# Substitutions in a minibinder against a MarR family regulator

The target was a DNA-binding transcriptional regulator of the MarR family from Actinomycetes, possibly a single domain of the full protein.

Target sequence: MSTSLEDAVPPRSARGDGATLLYLIKQVELAVRVRLDAVLREDGLTVAQYTALTVLERRPRLTSAQLAKNSFVRAQTMSAVTAELEERGLVFREQDPTHQRRQLLSVTPEGLAALERVLPDVRRIEEQMVSGMSGAQVVGLREALQACRSALGGGLPH

Starting design, a 90-residue helical minibinder: SKKSKRMKELEKEFKKLQDEAEDLLKEIELLSGRDKEDLEDEFDDAQNDFEDIIRKMRSGISEEELEKALREARKKVRKLRRELERVESQ

This is the structural model for those sequences.
Amino acid sequence: MSTSLEDAVPPRSARGDGATLLYLIKQVELAVRVRLDAVLREDGLTVAQYTALTVLERRPRLTSAQLAKNSFVRAQTMSAVTAELEERGLVFREQDPTHQRRQLLSVTPEGLAALERVLPDVRRIEEQMVSGMSGAQVVGLREALQACRSALGGGLPH
Amino acid sequence: SKKSKRMKELEKEFKKLQDEAEDLLKEIELLSGRDKEDLEDEFDDAQNDFEDIIRKMRSGISEEELEKALREARKKVRKLRRELERVESQ
């Protein structure tokens, strides 16, 4: 792990400690989010909307609560997200034939097209993020992050 | 267009109702088995009402329509609360 570019921040001011892993993770997440917000704006998407679409692409037919859990947002936030996505025709809702009051969300062809349009720019963000790493380092990073998630109880979504 | 005092009050009531439902969901997540699944279904029913209200508010819902929709959504949240309390008292 390289610390050279990060390490003028408040936790380092405690002299000799360097930035904690928690602080570094936060810095990376914020830098990614800023770039992701900019890329997604060109298609009129928020990060929450984008995340919901990617979740539904992998796992269609989710309830709104399941989608919120898998998208790392509160159910209240997901209510607004799904309302807008449905209004724009990017997701659709259908009644669960086995649970009369349950409604299931899935991505539409238009939602898949929106994901395809942003994919190159999203991919470029990740490429930039790891540009100073070898392939072995990228594999190791993925494994380490997955291990951290598991140690904390599987993270979101469970 | 300018919102009336009553419309602003209804919007605040809606926000408060969503917060109440979110708090109930946190308690439901502490349960397991069939009870959790049944309560999650009831929560999703209320959640669908919230999503419908949001869509209607964006397209210009009247005060009368919002009041009606809130009454129905509140009934579902109250039902969810009673069912959760019944489960927790077993």

The site on the target spanned a helical surface, including S64, A65, K69, A75, Q76, S79, A83, E84, E86 and E87, and the strand residues R93 and Q103. Loops contributed T63, R74, H99, R101 and R102, among others. All structures and binding effects described here were inferred by computation rather than observed in experiments.

Each variant was built on, and compared with, the best design up to that point, called the reference. Substitutions always refer to the binder.

## E51D

The first variant shortened E51, in binder helix 2, by a methylene group. The starting design could not be placed reliably on the target, so the glutamate had no assignable contacts.

The substitution was predicted to boost binding, and the variant became the reference. D51 hydrogen-bonded to target S79 and lay against target R93, forming a salt bridge. The shorter side chain probably held its carboxylate at a suitable distance from both partners.

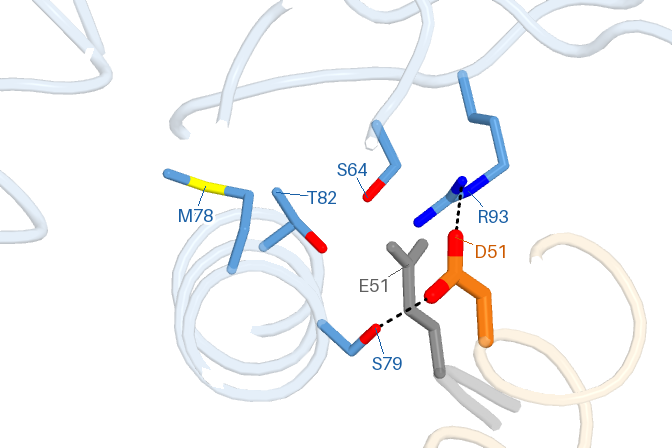
E51D with target S64, M78, S79, T82 and R93, showing the old side chain in gray, the new one in orange and target residues in blue. Each close-up shows one of several predicted models, with close polar atoms joined by dashes; some don't hold up in repeat predictions, and the text doesn't count them.

## E22D

The same shortening was applied in helix 1, where E22 rested against target R74 and A75 and hydrogen-bonded to the backbone of A75 and Q76.

This was predicted to diminish binding, and E22 stayed. The aspartate formed a salt bridge with R74 but gave up the packing and the backbone hydrogen bonds. Glutamate's reach to that backbone apparently mattered more than the new charge pair.

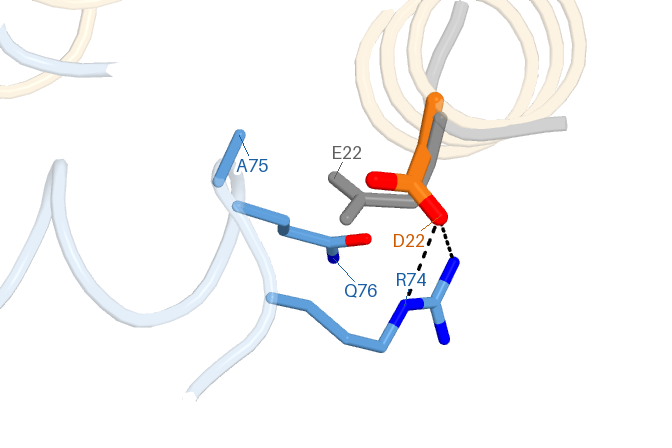
E22D beside target R74, A75 and Q76.

## D41Q

D41 in helix 2, which formed a salt bridge with target R102, was replaced by neutral glutamine.

Predicted binding was essentially unchanged, so the reference kept D41. Q41 hydrogen-bonded to target H99 instead, suggesting an exchange of polar interactions of similar value.

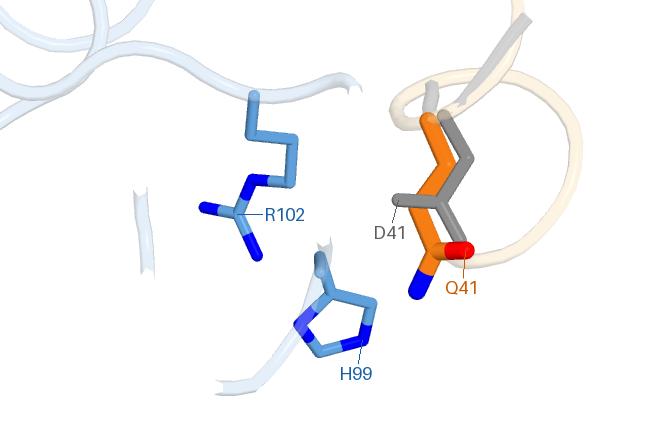
D41Q with target H99 and R102.

## L31F/Q47W/S59K

This variant combined three substitutions. Q47 in helix 2 had hydrogen-bonded to target S79, whereas L31 in a loop and S59 in helix 2 had no persistent contact with the target.

Together they were predicted to boost binding, and all were carried forward. W47 kept a hydrogen bond to S79 and laid its ring against target A75 and Q76, while F31 and K59 remained unengaged. Binder E22 gained a salt bridge to target R74 and packing with Q76, and binder E40 paired with target K69. Salt bridges from binder D41 and E42 to target R102 and R101 were lost, as was D51's packing on R93. The tryptophan was a plausible contributor, but its effect was not isolated.

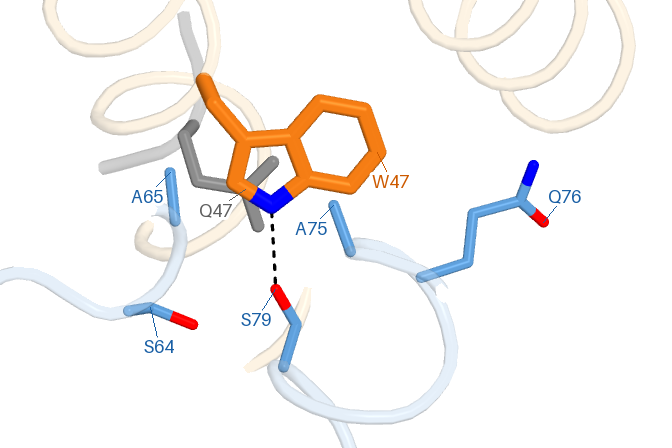
Q47W with target S64, A65, A75, Q76 and S79.

## W47N/I54V

Two side chains in helix 2 became smaller. W47 had engaged target A75, Q76 and S79, while I54 only grazed S79.

The pair was predicted to boost binding and entered the reference. N47 made only light contact with target S64, A65, A75 and S79, but V54 settled against S79. Binder D45, N48 and D51 gained packing with target R101, Q103 and R93, respectively, while the recently acquired contacts of E22 and E40 disappeared. Reduced bulk may have let helix 2 sit closer to the target's strands, although neither substitution could be credited alone.

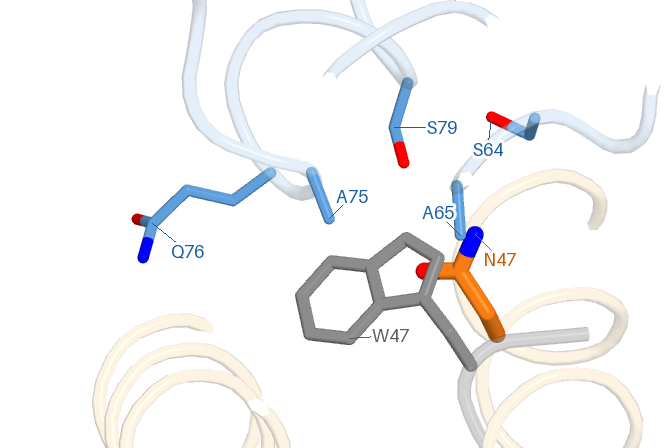
W47N with target S64, A65, A75, Q76 and S79.

## R78E/S89A

In helix 3, a charge reversal at R78 accompanied removal of the S89 hydroxyl. Neither residue had a stable target contact.

The variant was predicted to leave binding about the same and was set aside. The replacements also stayed out of the interface, which probably explained the indifference.

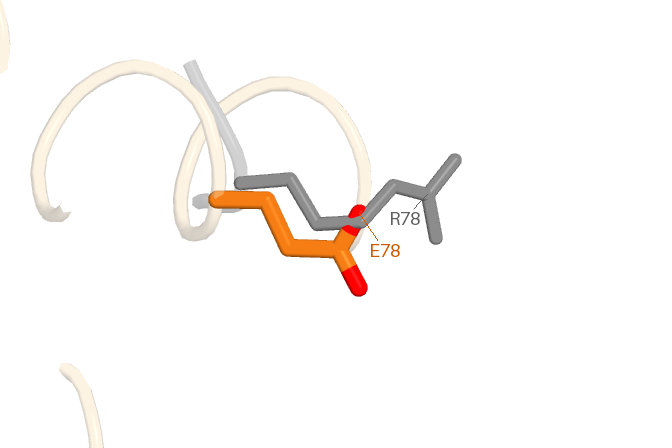
R78E, with no target residue near enough to be drawn.

## N47S

N47, which brushed target S64, A65, A75 and S79, was trimmed to serine.

The smaller residue was predicted to diminish binding, leaving N47 in place. S47 retained only a faint contact with S64, and binder F43 lost its packing against target A75. The asparagine may have supported neighboring packing despite its own light contacts. Smaller was therefore not always better at this position.

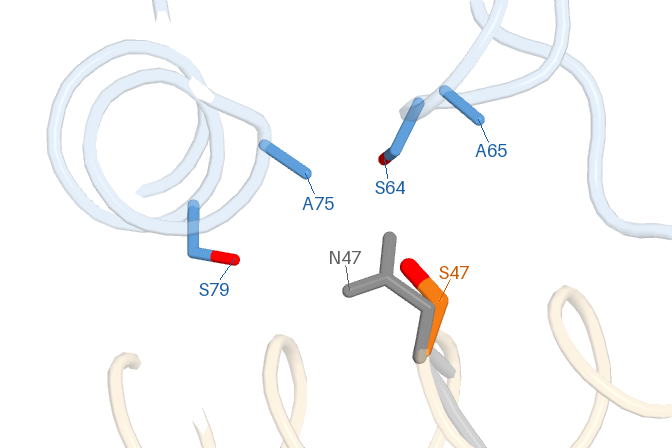
N47S near target S64, A65, A75 and S79.

## D19Y/D41S

Two aspartates were replaced. D19 in helix 1 formed a salt bridge with target R74 and a hydrogen bond to Q76. D41 by now only skimmed target H99, R101 and R102.

The combination was predicted to diminish binding greatly and was dropped. Y19 leaned on Q76 without reproducing either polar interaction, and S41 scarcely reached R101. Loss of the D19 carboxylate seemed the likelier cause, since position 41 had earlier tolerated a neutral residue, but these two substitutions were not tested separately.

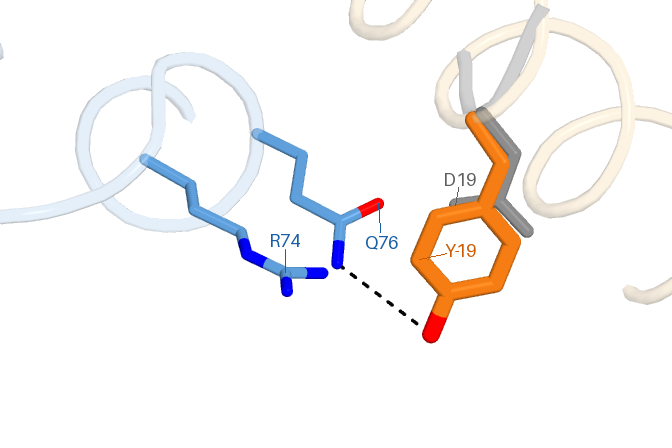
D19Y beside target R74 and Q76.

## D19G/D44F/R58D

This variant altered both helix 1 and helix 2. D19 engaged target R74 and Q76, and D44 rested on target T63. R58 lay along target A83 and E84 and formed a salt bridge with E87.

Binding was predicted to diminish sharply, and the reference stood. No reliable bound arrangement emerged, so new contacts could not be assigned. Each change carried a possible cost: glycine removed a carboxylate and could weaken the helix, phenylalanine added bulk, and D58 put a negative charge where the reference faced acidic target residues.

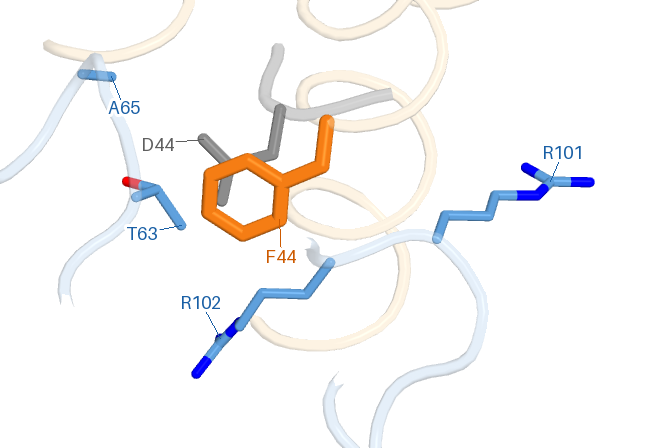
D44F with target T63, A65, R101 and R102.

## R71K/S89A

A conservative exchange at R71 was paired with S89A. Both original residues sat in helix 3 without lasting target contacts.

There was no appreciable change in predicted binding, and neither substitution was kept. K71 and A89 were likewise unengaged, consistent with these positions lying outside the binding surface.

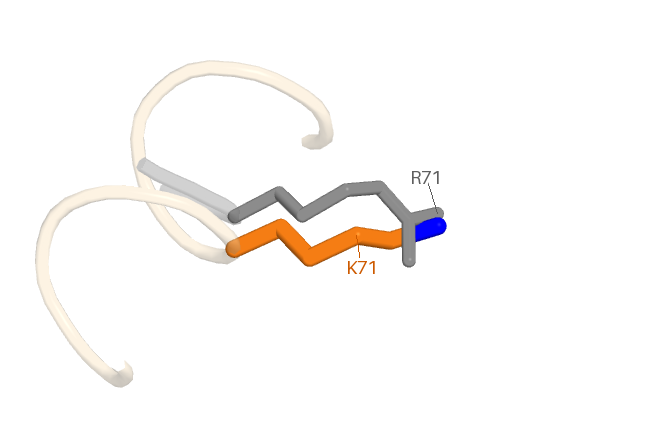
R71K, with no target residue within drawing distance.

## D45Y

D45 in helix 2, which lay against target R101, became tyrosine.

This substitution was predicted to boost binding and was carried forward. Y45 packed against the same arginine, so the identity of its partner did not explain the gain. An aromatic ring may simply have offered a broader surface to the arginine, possibly with a cation–π contribution.

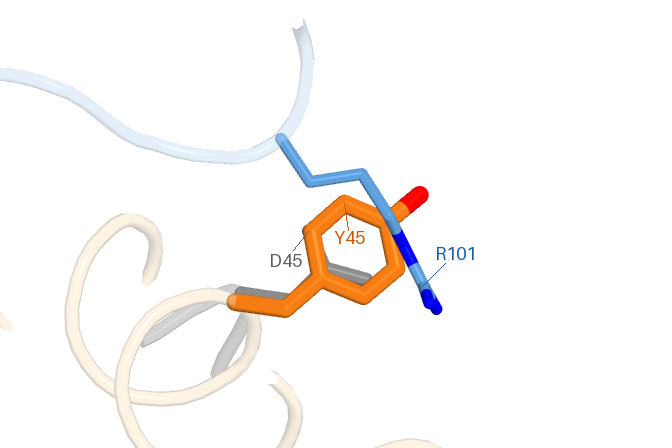
D45Y beside target R101.

## N48T

Threonine replaced N48, a helix 2 residue that hydrogen-bonded to the backbone of target R101 and packed against Q103.

The exchange was predicted to diminish binding, so N48 was retained. T48 preserved the Q103 contact but lost the hydrogen bond. Its shorter, branched side chain probably could not reach the backbone as the amide had.

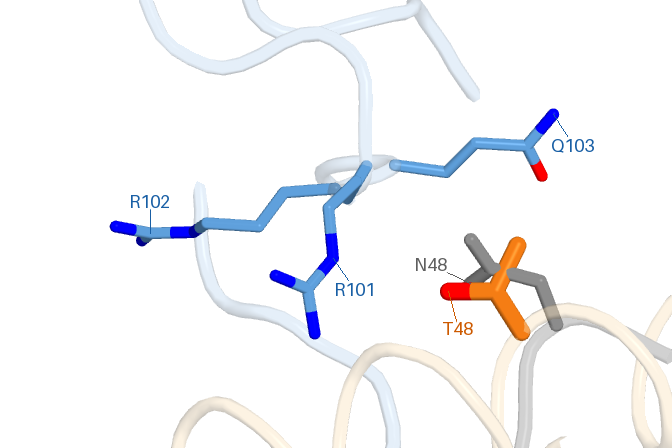
N48T with target R101, R102 and Q103.

## D51W

Tryptophan was introduced at D51. In the reference, this aspartate hydrogen-bonded to target S64 and S79, packed against S79 and R93, and formed a salt bridge with R93.

The change was predicted to diminish binding severely and was rejected. The binder no longer had a dependable placement on the target. Since glutamate had also given none in the starting design, the position appeared to need a compact carboxylate, with size mattering as well as charge.

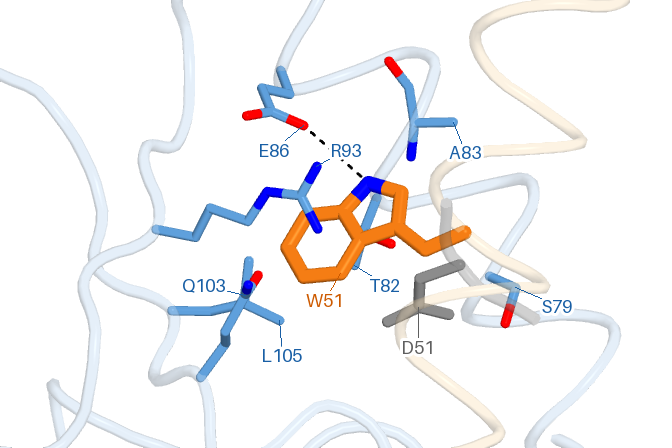
D51W with target S79, T82, A83, E86, R93, Q103 and L105.

## E29I/R58K

E29 in helix 1 formed a salt bridge with target K69, while R58 paired with target E87 and lay against A83 and E84. They became isoleucine and lysine, respectively.

This pair was predicted to diminish binding by a wide margin and was discarded. The complex could not be modelled with confidence. Isoleucine could not maintain a salt bridge, and lysine, though positive, may have lacked arginine's reach and hydrogen-bonding geometry. The variant did not distinguish these explanations.

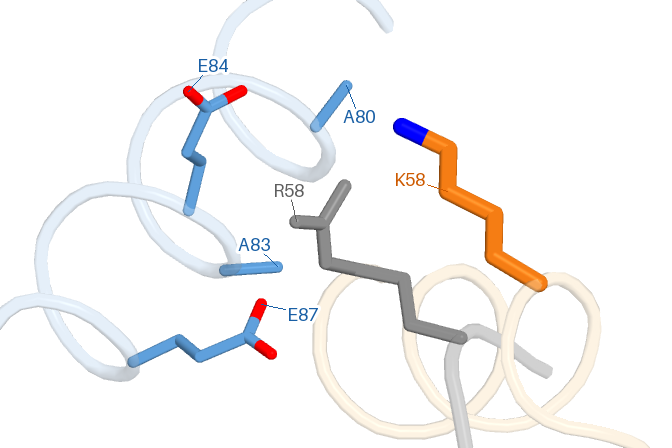
R58K, laid onto the earlier design's pose, with target A80, A83, E84 and E87.

## D44F

Phenylalanine was next introduced alone at D44, the helix 2 residue resting on target T63.

By itself it was predicted to diminish binding greatly, and D44 remained. F44 contacted target T63, A65 and R102, but binder D51 lost its packing against target S79. The ring may have wedged helix 2 away from its preferred seat, so broader local contact did not mean a better interface. It could also have contributed to the loss with D19G/D44F/R58D, leaving the roles of the other two substitutions unresolved.

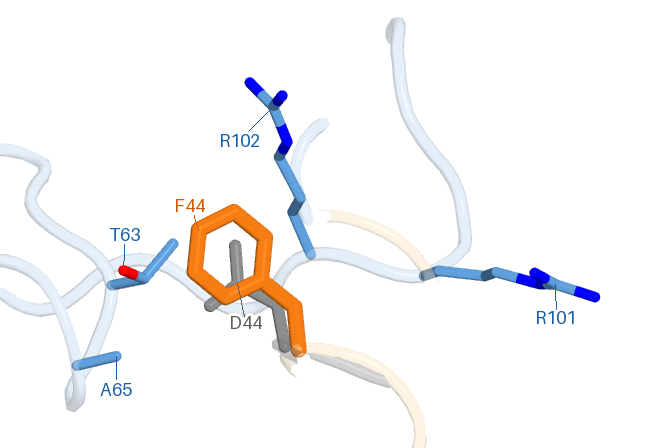
D44F beside target T63, A65, R101 and R102.

## E29D

E29, the salt-bridge partner of target K69, was shortened to aspartate.

Predicted binding stayed roughly level, and the reference kept E29. D29 hardly reached K69, while binder R55 gained packing against target R93. Either the salt bridge contributed little or the new packing offset its loss. This hinted that R58K mattered in E29I/R58K, although isoleucine at position 29 might have carried its own cost.

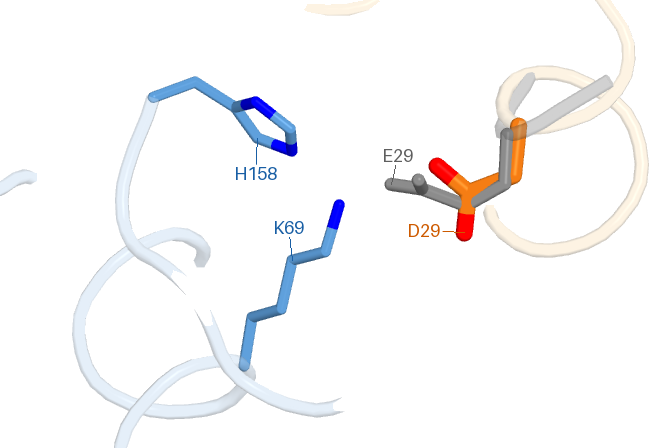
E29D with target K69 and H158.

## The resulting design

The best design carried L31F/D45Y/Q47N/E51D/I54V/S59K. Together these substitutions were predicted to boost binding greatly over the start, and the interface was modelled with confidence.

Final sequence: SKKSKRMKELEKEFKKLQDEAEDLLKEIELFSGRDKEDLEDEFDYANNDFDDIVRKMRKGISEEELEKALREARKKVRKLRRELERVESQ

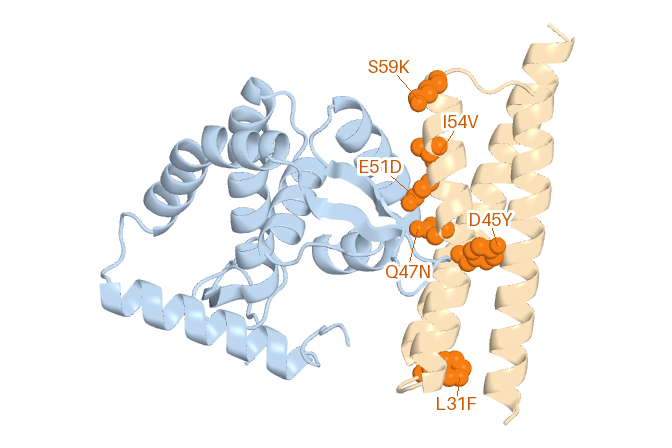
The whole final complex, with the target in pale blue, the binder in pale orange and side chains that differ from the start as orange spheres.

## What this target wanted from a binder

The predictions favored an interface centered on helix 2, with a compact aspartate at binder position 51 meeting target S64, S79 and R93. Single substitutions also supported tyrosine at 45 against target R101, asparagine at 48 reaching the R101 backbone, and asparagine over serine at 47. Valine at 54 and arginine at 58, the latter facing target E87, belonged to the favored arrangement, though both were tested only in combinations.

On helix 1, the predictions favored a glutamate at 22, long enough to reach the backbone of target A75 and Q76, and probably an aspartate at 19 for target R74 and Q76. Binder positions 29 and 41 tolerated modest polar changes, and the tested helix 3 positions made little difference.

The changes to avoid were bulky aromatics at 44 or 51, shorter side chains that gave up backbone hydrogen bonds at 22 or 48, and, less certainly, replacement of D19 or R58.